# Reshaping an antibody Fv against a DUF2249 domain-containing protein

A helical asparagine, followed immediately by a loop phenylalanine, marked one side of the binding site on this DUF2249 domain-containing protein. The rest was largely helical and rich in histidine and proline. All structures and binding outcomes described here were computational estimates, and none was measured.

Target sequence: MTDIAETRPHIDVRLIPPPERHPRIFGMLHALPPGAAMLITSDHDPRPLQYHLQSNFSGLFGWEYLEQGPEVWRVAIERLNAAAAVGADTGSNCGCGCGGAH

Starting Fv: VH: QVQLQQSGPELVKPGASVKMSCKASGYTFTDFFMGWVKQRTGQGLEWIGEILPEDGSTYYNEKFKDKATLTADKSSNTAYMQLSSLTSEDSAVYFCARLGILPDLKGGYWGQGTTVTVSS VL: DIELTQSPASLSASVGETVTITCRASGNIGNNLAWYQQKQGKSPQLLVYKASNLADGVPSRFSGSGSGTQYSLKINSLQPEDFGSYYCQHYSLLMRITFGGGTKLEIK

Computed backbone of the complex, before any changes:
Amino acid sequence: MTDIAETRPHIDVRLIPPPERHPRIFGMLHALPPGAAMLITSDHDPRPLQYHLQSNFSGLFGWEYLEQGPEVWRVAIERLNAAAAVGADTGSNCGCGCGGAH
Amino acid sequence: QVQLQQSGPELVKPGASVKMSCKASGYTFTDFFMGWVKQRTGQGLEWIGEILPEDGSTYYNEKFKDKATLTADKSSNTAYMQLSSLTSEDSAVYFCARLGILPDLKGGYWGQGTTVTVSS
Amino acid sequence: DIELTQSPASLSASVGETVTITCRASGNIGNNLAWYQQKQGKSPQLLVYKASNLADGVPSRFSGSGSGTQYSLKINSLQPEDFGSYYCQHYSLLMRITFGGGTKLEIK
Repeated sequence: MTDIAETRPHIDVRLIPPPERHPRIFGMLHALPPGAAMLITSDHDPRPLQYHLQSNFSGLFGWEYLEQGPEVWRVAIERLNAAAAVGADTGSNCGCGCGGAH
Repeated sequence: QVQLQQSGPELVKPGASVKMSCKASGYTFTDFFMGWVKQRTGQGLEWIGEILPEDGSTYYNEKFKDKATLTADKSSNTAYMQLSSLTSEDSAVYFCARLGILPDLKGGYWGQGTTVTVSS
Repeated sequence: DIELTQSPASLSASVGETVTITCRASGNIGNNLAWYQQKQGKSPQLLVYKASNLADGVPSRFSGSGSGTQYSLKINSLQPEDFGSYYCQHYSLLMRITFGGGTKLEIK
């Protein structure tokens, strides 16, 4: 009875071959509209992802642990709304399938 | 201190392959992406790709995906790049680099470069 | 993909002058832009990150500015050690890295 309406995109990286995990995560993050969030399930603390987002895209994403191991880690990543999240790569608004900074 | 030490210069013939190394020290190798950059003499910087040593995730510039292969060895803290089917256009200096902003805000770290000369 | 158009391609200036180098992005990059200096025969060195923040040890005569698609690096009161090449760089969320074409700064 703990289920609520689950509308957020979710990726379970335990089901994905390791070399493909981060490319998929960044593709989903790139597609995330302001104010929306996605969920990640992992078998370990996703430290490289956290460091990368907080360093290179500071102010663009919120990071919240929902479950902190030891066997299952769950994280919610929110695309922040504010114009102050200016580190965002907004090239996706070109609308022509340009790739890169969507 | 963070250091990226690259392997020495290579003189190779057209059609051969070369594999160069980038040994990292002074930080947790598996926590950060390692990038590779090409620079031909008198030319600008050209991004080749990146690898995350933690899981082997790789990202390639489309121009290089059939030319370069990125790997990493976690036990030796060493990243590798192999270039295949060498031509004179591959003669350049190749850098490994941590190109993102570090958590400590000290900036990017670059290796000293490996010079590859393709000569008939 | 984001393209970075850097201008001028080359620039001659005297010690003590002030110069400005520009970098135009093909789309909004949200201040995710870095500036590097490369002296001849050396590796690039980070000068500016997130458009306007100086990296550790970079003299205050360097400054970065801009937003959206237009960015600049300004060097006040040029010193002999400032001559070399300068590059802007963008790091996209899709893990793509783009460099500007470079600006060679030469002593007049």

Numbering runs sequentially along each chain. Antibody residues are labelled VH or VL, and unlabelled residues belong to the target. Each variant was built from and compared with the current lead, initially the starting Fv.

## VH Phe32Tyr, VH Leu52Tyr and VL Tyr91Leu

VH Phe32 packed against Tyr51, VH Leu52 against His22 and Pro48, and VL Tyr91 against His52 and Asn56. Computed binding was weaker for this variant. VH Tyr52 kept its partners and VL Leu91 exchanged His52 for Phe57, but VH Tyr32 only grazed Tyr51. The VH Asp31–Arg47 salt bridge and VH Glu54–His44 hydrogen bond disappeared, perhaps displaced by the bulkier tyrosines.

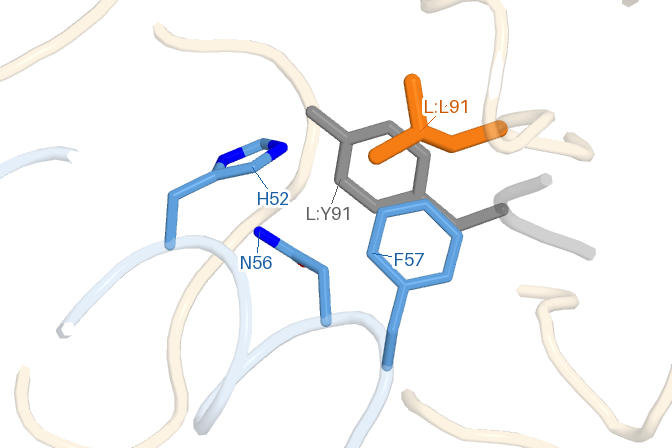
VL Tyr91Leu beside His52, Asn56 and Phe57, with the old side chain gray, the new one orange and target residues blue. Throughout, dashed lines are the polar contacts of just the one model drawn; a bond that most other predictions lack is treated as absent in the text.

## VH Glu54Ser, VH Ser57Leu, VH Ile101Asn and VL Ser92Asn

VH Glu54 hydrogen-bonded to His44, VH Ser57 to the Pro18 and Pro19 backbone, and the VH Ile101 backbone to Asn56; VL Ser92 brushed Phe57. The substitutions gave a much worse predicted binder. No reliable pose emerged, although removing the carboxylate and hydroxyl from CDR-H2 was a plausible cause.

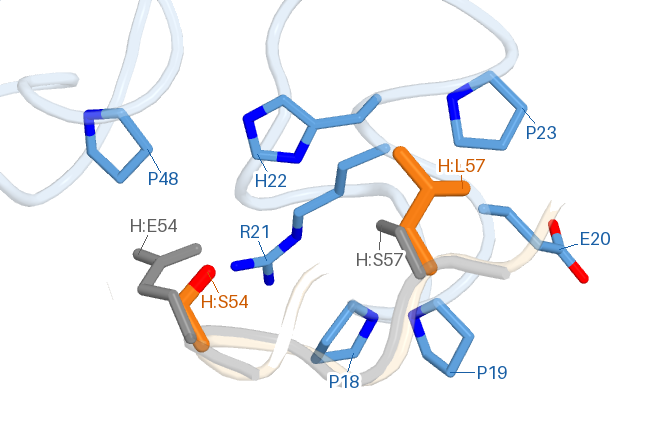
VH Ser57Leu and VH Glu54Ser overlaid on the lead's pose, near Pro18, Pro19, His22 and Pro48.

## VH Ser57Gly, VH Gly100Leu and VL Ile29Val

VH Ser57 bonded to the target backbone, VH Gly100 skimmed Asn56, and VL Ile29 had no stable contact. Per the model, these substitutions probably impaired recognition severely. The pose shifted, and VH Leu100 merely brushed His52 and Asn56. VH Gly57, lacking a hydroxyl, lost the bonds to Pro18 and Pro19, which may have contributed.

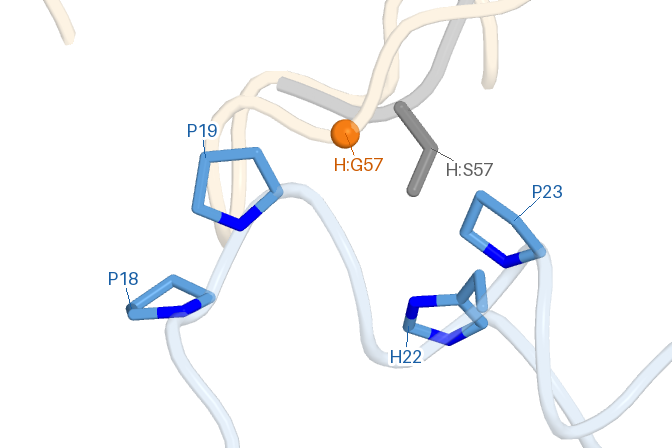
VH Ser57Gly beside Pro18, Pro19, His22 and Pro23.

## VH Asp31Gln, VL Gly30Ala and VL Leu94Ile

VH Asp31 paired with Arg47 and lay against Tyr51, VL Gly30 grazed Gly87 and Ala88, and VL Leu94 packed on His30. Far weaker binding was computed. The complex could not be placed with confidence, but neutral glutamine could not have preserved the salt bridge.

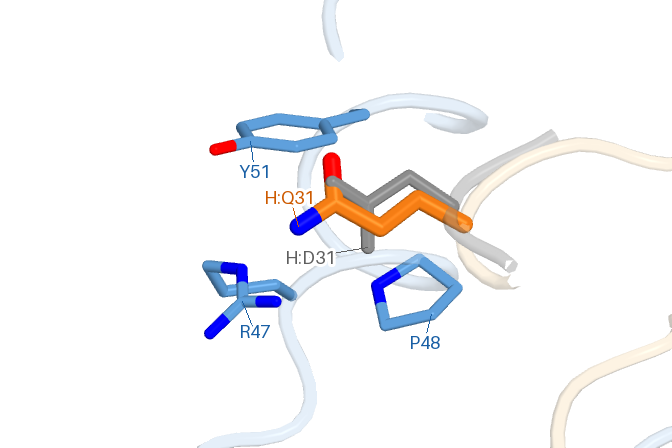
VH Asp31Gln overlaid on the lead's pose, near Arg47, Pro48 and Tyr51.

## VH Glu54Thr, VH Ser57Glu and VL Leu94Pro

VH Glu54 engaged His44 and Pro48, VH Ser57 the Pro18 and Pro19 backbone, and VL Leu94 His30. The result was a worse predicted binder. In a shifted pose, VH Glu57 bonded to His22 and VL Pro94 met Phe26. These gains apparently failed to offset lost hydrogen bonds, including those from VH position 54 to His44 and from VH Ile101 to Asn56.

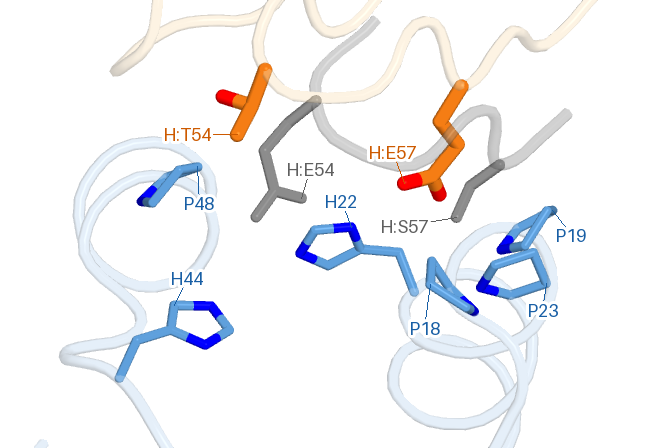
VH Ser57Glu and VH Glu54Thr near Pro18, Pro19, His22, His44 and Pro48.

## VH Phe32Met, VH Thr58Ile and VH Pro103Ser

VH Phe32 rested on Tyr51, while VH Thr58 lightly touched Pro19 and Pro23, and VH Pro103 Ser55. The model suggested greatly impaired recognition. The replacements kept those contacts, and VH Asp31 merely moved its packing from Tyr51 to Pro48, leaving so large a decline unexplained.

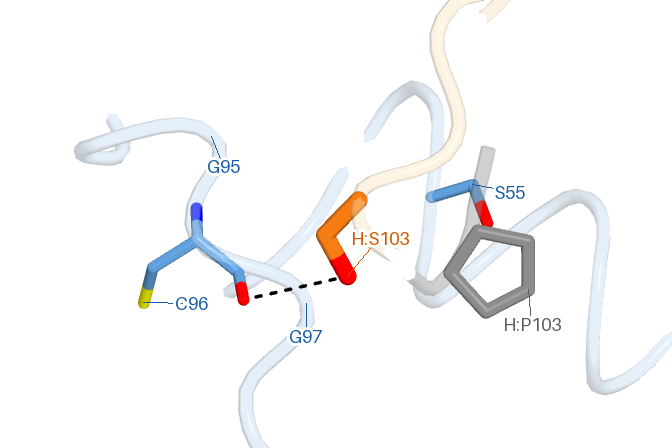
VH Pro103Ser near Ser55, Gly95, Cys96 and Gly97.

## VH Gly100Val, VH Leu102Asp and VL Tyr91Leu

VH Gly100 and VH Leu102 grazed Asn56 and Ser55, respectively, and VL Tyr91 packed against His52 and Asn56. Computed binding was tighter, and this variant became the current lead. VL Leu91 packed against Asn56 and Phe57, VH Tyr59 gained Phe26, and the CDR-H3 replacements remained peripheral. Leucine plausibly suited the nonpolar Phe57 ring, but it had also appeared in a weaker predicted binder and could not take sole credit.

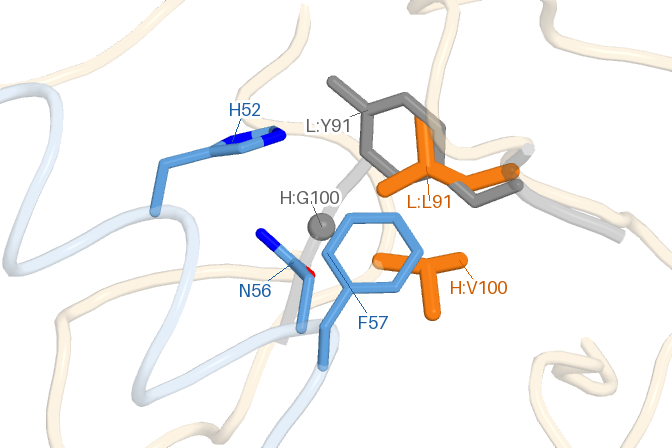
VL Tyr91Leu and VH Gly100Val beside His52, Asn56 and Phe57.

## VH Thr30Ser, VH Asp31Thr and VH Phe32Tyr

VH Thr30 brushed Pro48, VH Asp31 paired with Arg47, and both VH Asp31 and VH Phe32 lay against Tyr51. This combination was predicted to bind much worse. VH Ser30 lost contact, while VH Thr31 and VH Tyr32 retained Tyr51. VH Thr31 also reached Pro48, but packing probably could not replace the charge pair.

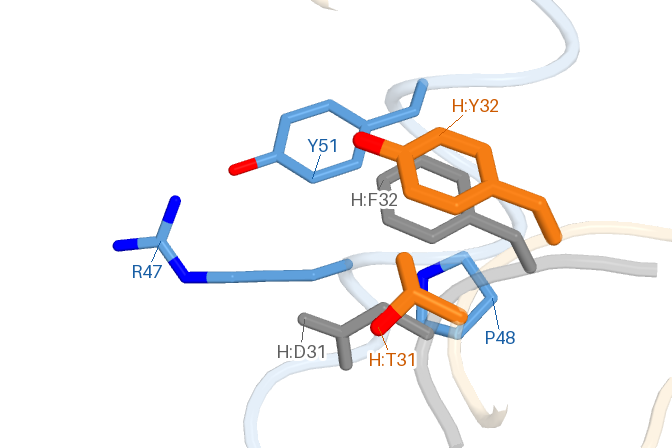
VH Asp31Thr and VH Phe32Tyr beside Arg47, Pro48 and Tyr51.

## VH Ser57Arg, VL Leu91Val and VL Leu94Met

VH Ser57 now rested on His22, VL Leu91 on Asn56 and Phe57, and VL Leu94 on His30. Per the model, recognition probably suffered badly. With no dependable pose, the cause remained uncertain; arginine may have been too large for serine's place.

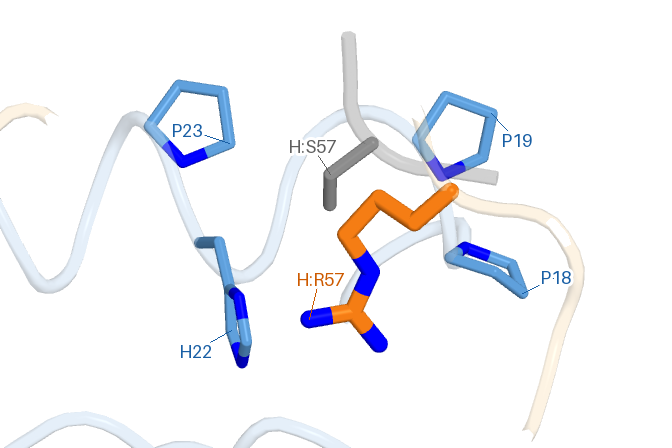
VH Ser57Arg near Pro18, Pro19, His22 and Pro23.

## VH Glu54Asp, VH Ile101Phe and VL Met95Gly

VH Glu54 engaged His44 and Pro48, VH Ile101 now only grazed Ser55 and Asn56, and VL Met95 packed against Phe26 and His52. Tighter binding was computed, and all three substitutions were carried forward. VH Asp54 kept both partners, while VL Gly95 gave up its packing. In the shifted pose, the backbones of VH Phe101 and VH Asp102 bonded to Asn56 and Ser55, respectively. Shorter side chains may have let the loops settle differently.

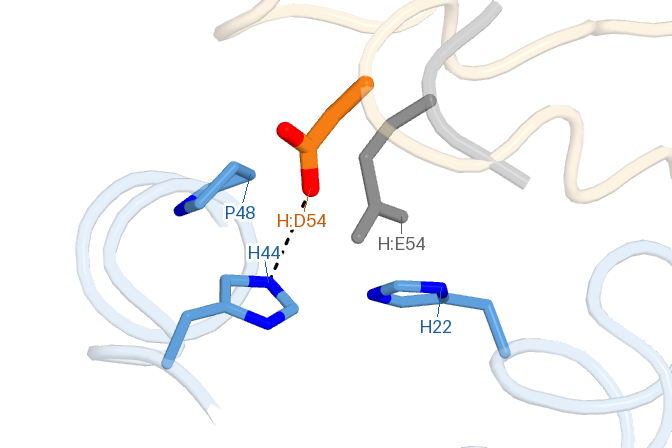
VH Glu54Asp beside His22, His44 and Pro48.

## VH Leu99Phe, VL Gly30Asn and VL Leu94Gly

VH Leu99 had no persistent contact, VL Gly30 skimmed the target's C-terminal stretch, and VL Leu94 packed on His30. The variant was a far worse predicted binder. The pose moved, VH Phe99 grazed Asn56, and VL Asn30 made no lasting contact. VL Gly94 bonded to His22 through its backbone and VH Asp55 paired with Arg21. However, VH Phe33 left His52, and VH Asp55 and VH Ser57 lost their bonds to His22, possibly outweighing those gains.

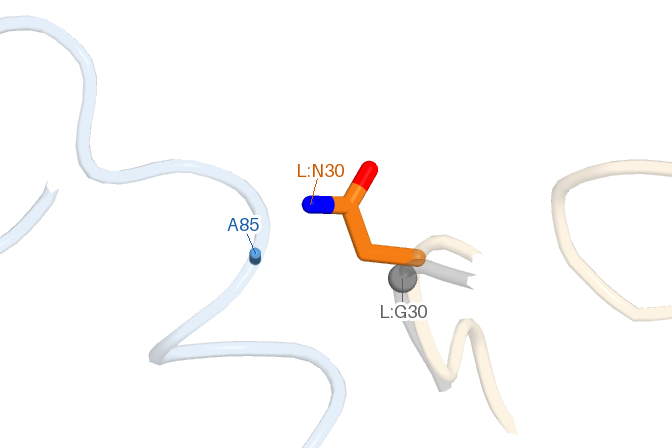
VL Gly30Asn near Ala85, with the lead overlaid on the new pose.

## VH Met34Leu, VH Leu99Phe and VL Leu94Gly

Neither VH Met34 nor VH Leu99 touched the target steadily, whereas VL Leu94 met His30. The model indicated that recognition was probably impaired. The Fv shifted, leaving VH Phe99 and VL Gly94 with only glancing contacts. VH Asp55 again gained Arg21, but VH Phe33 lost His52 and VH Asp54 lost Pro48, suggesting poorer packing.

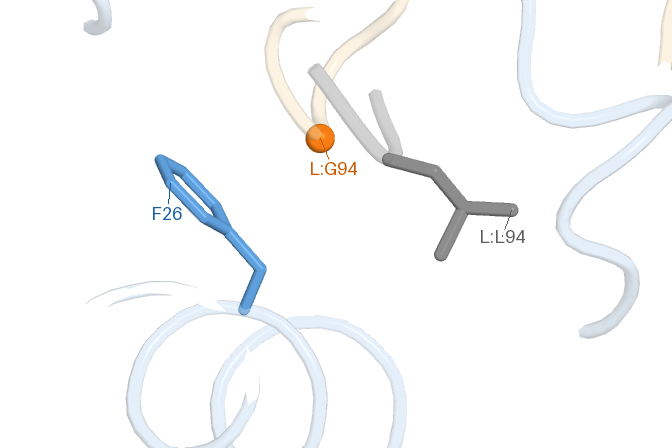
VL Leu94Gly near Phe26, with the lead overlaid on the new pose.

## VH Phe101Asn, VH Leu105Tyr and VL Lys50Tyr

The VH Phe101 backbone bonded to Asn56, VH Leu105 brushed Ser55, and VL Lys50 bonded to the Ser55 backbone while lying against Asn56. Computed binding fell sharply. No credible pose resulted, though a rigid tyrosine might have struggled to reproduce lysine's flexible reach.

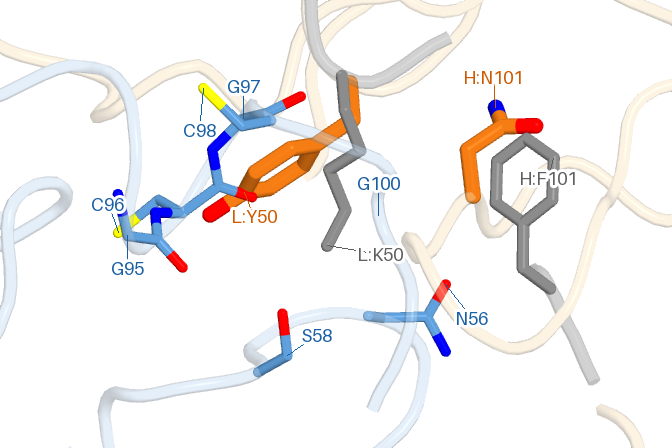
VL Lys50Tyr and VH Phe101Asn overlaid on the lead's pose, near Asn56 and Ser58.

## VH Asp31Asn, VL Asn32Ser, VL Leu91Met and VL Leu93Tyr

In this lead, VH Asp31 packed on Tyr51 and VL Asn32 bonded to the Asn56 backbone. VL Leu91 met Asn56 and Phe57, and VL Leu93 met Leu29, His30, Phe57 and Phe61. The prediction was a much worse binder. Although the pose shifted, VH Asn31 and VL Met91 kept their partners. The shorter VL Ser32 lost the hydrogen bond, and VL Tyr93 lost Leu29 and His30, both plausible costs.

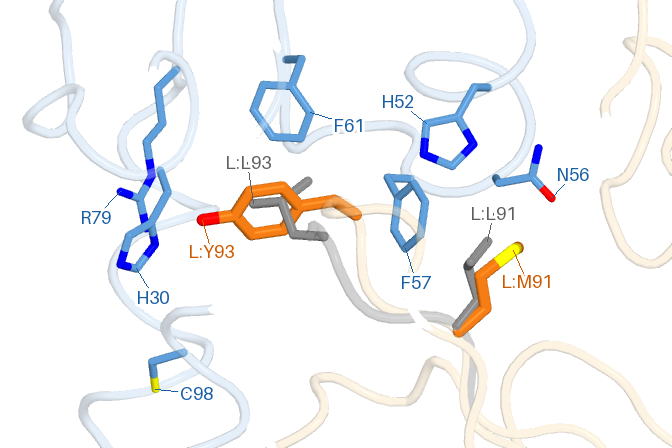
VL Leu93Tyr and VL Leu91Met near His30, Asn56, Phe57 and Phe61, with the lead overlaid on the new pose.

## VH Leu52Ala, VH Leu99Phe, VL Ile29Gly and VL Leu94Gly

VH Leu52 packed against His22 and Pro48, and VL Leu94 against His30; VH Leu99 and VL Ile29 lacked stable contacts. Per the model, recognition was probably enhanced, and this variant became the current lead. The pose shifted, and VH Asp55 and VH Ser57 lost hydrogen bonds to His22. However, VH Ala52 retained Pro48, VH Phe33 gained Pro48 and Leu49, and the VH Phe99 backbone bonded to Asn56.

VH Leu99Phe and VL Leu94Gly had twice accompanied weaker predicted binding, so the difference probably involved VH Leu52Ala, VL Ile29Gly or both. Alanine may have made room for VH Phe33 to pack more extensively.

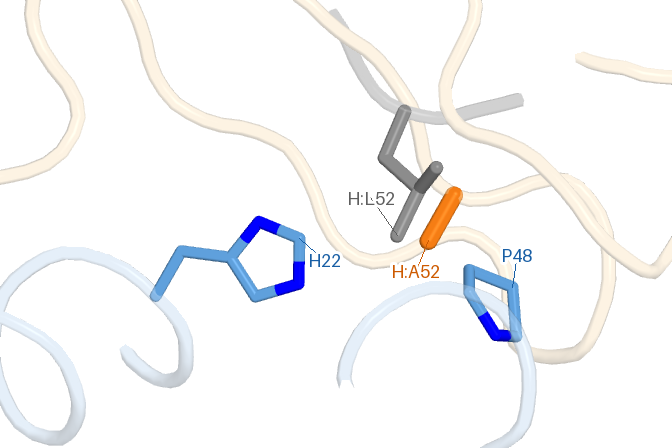
VH Leu52Ala beside His22 and Pro48.

## VH Asp54Arg, VL Leu91Ser and VL Gly95Arg

VH Asp54 engaged His44 and Pro48, VL Leu91 packed against His52, Asn56 and Phe57, and VL Gly95 grazed Phe26. The calculation gave far weaker binding. No trustworthy pose was found, but charge reversal near Arg47, lost leucine packing and crowding at Phe26 were all possible causes.

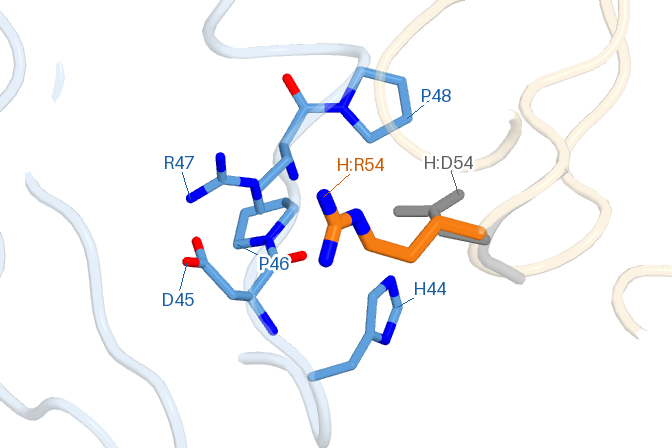
VH Asp54Arg overlaid on the lead's pose, near His44, Asp45, Arg47 and Pro48.

## VH Asp31Leu, VH Ala52Thr, VH Asp55Gln and VH Tyr59Gln

VH Asp31 and VH Asp55 formed salt bridges with Arg47 and Arg21, respectively. VH Ala52 touched Pro48, and VH Tyr59 covered His22, Pro23 and Phe26. The variant was predicted to be a far worse binder. Its pose was unresolved, though removing both charges and an aromatic ring offered a likely explanation.

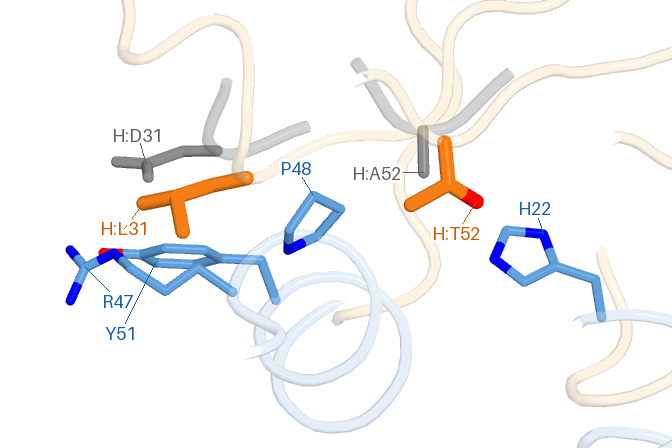
VH Asp31Leu and VH Ala52Thr overlaid on the lead's pose, near His22, Arg47, Pro48 and Tyr51.

## What the predictions favored at this site

The best design combined VH Leu52Ala, Glu54Asp, Leu99Phe, Gly100Val, Ile101Phe and Leu102Asp with VL Ile29Gly, Tyr91Leu, Leu94Gly and Met95Gly. It had a confidently modelled interface and was predicted to bind far better than the starting Fv.

Final Fv: VH: QVQLQQSGPELVKPGASVKMSCKASGYTFTDFFMGWVKQRTGQGLEWIGEIAPDDGSTYYNEKFKDKATLTADKSSNTAYMQLSSLTSEDSAVYFCARFVFDPDLKGGYWGQGTTVTVSS VL: DIELTQSPASLSASVGETVTITCRASGNGGNNLAWYQQKQGKSPQLLVYKASNLADGVPSRFSGSGSGTQYSLKINSLQPEDFGSYYCQHLSLGGRITFGGGTKLEIK

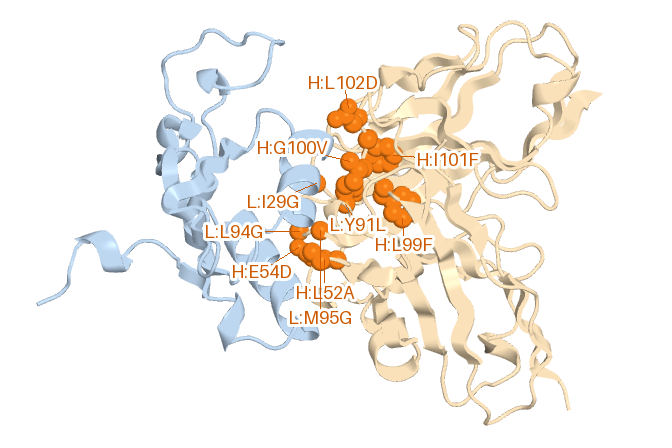
The final complex, with the target pale blue, the Fv pale orange and side chains that differ from the start as orange spheres.

Because substitutions always came in groups, the preferences at individual positions remained inferences. The predictions favored acidic side chains at VH 31, 54 and 55, facing Arg47, His44 and Arg21, respectively. They also favored aromatic packing by VH Phe32 on Tyr51, VH Phe33 among His22, Phe26, Pro48, Leu49 and His52, and VH Tyr59 on Pro23 and its neighbors.

Around Asn56, the favored arrangement combined backbone hydrogen bonds from VH Phe99 and VH Phe101 with polar contacts from VL Asn32 and VL Lys50. Leucines at VL 91 and 93 packed against Phe57. Small residues at VH 52, VL 94 and VL 95 suited the final combination, although shrinking a side chain was no general remedy.

The predictions argued against removing the acidic groups, replacing VH Phe32 or VH Ser57, and introducing arginine at the positions tried. Every variant that did so had weaker computed binding.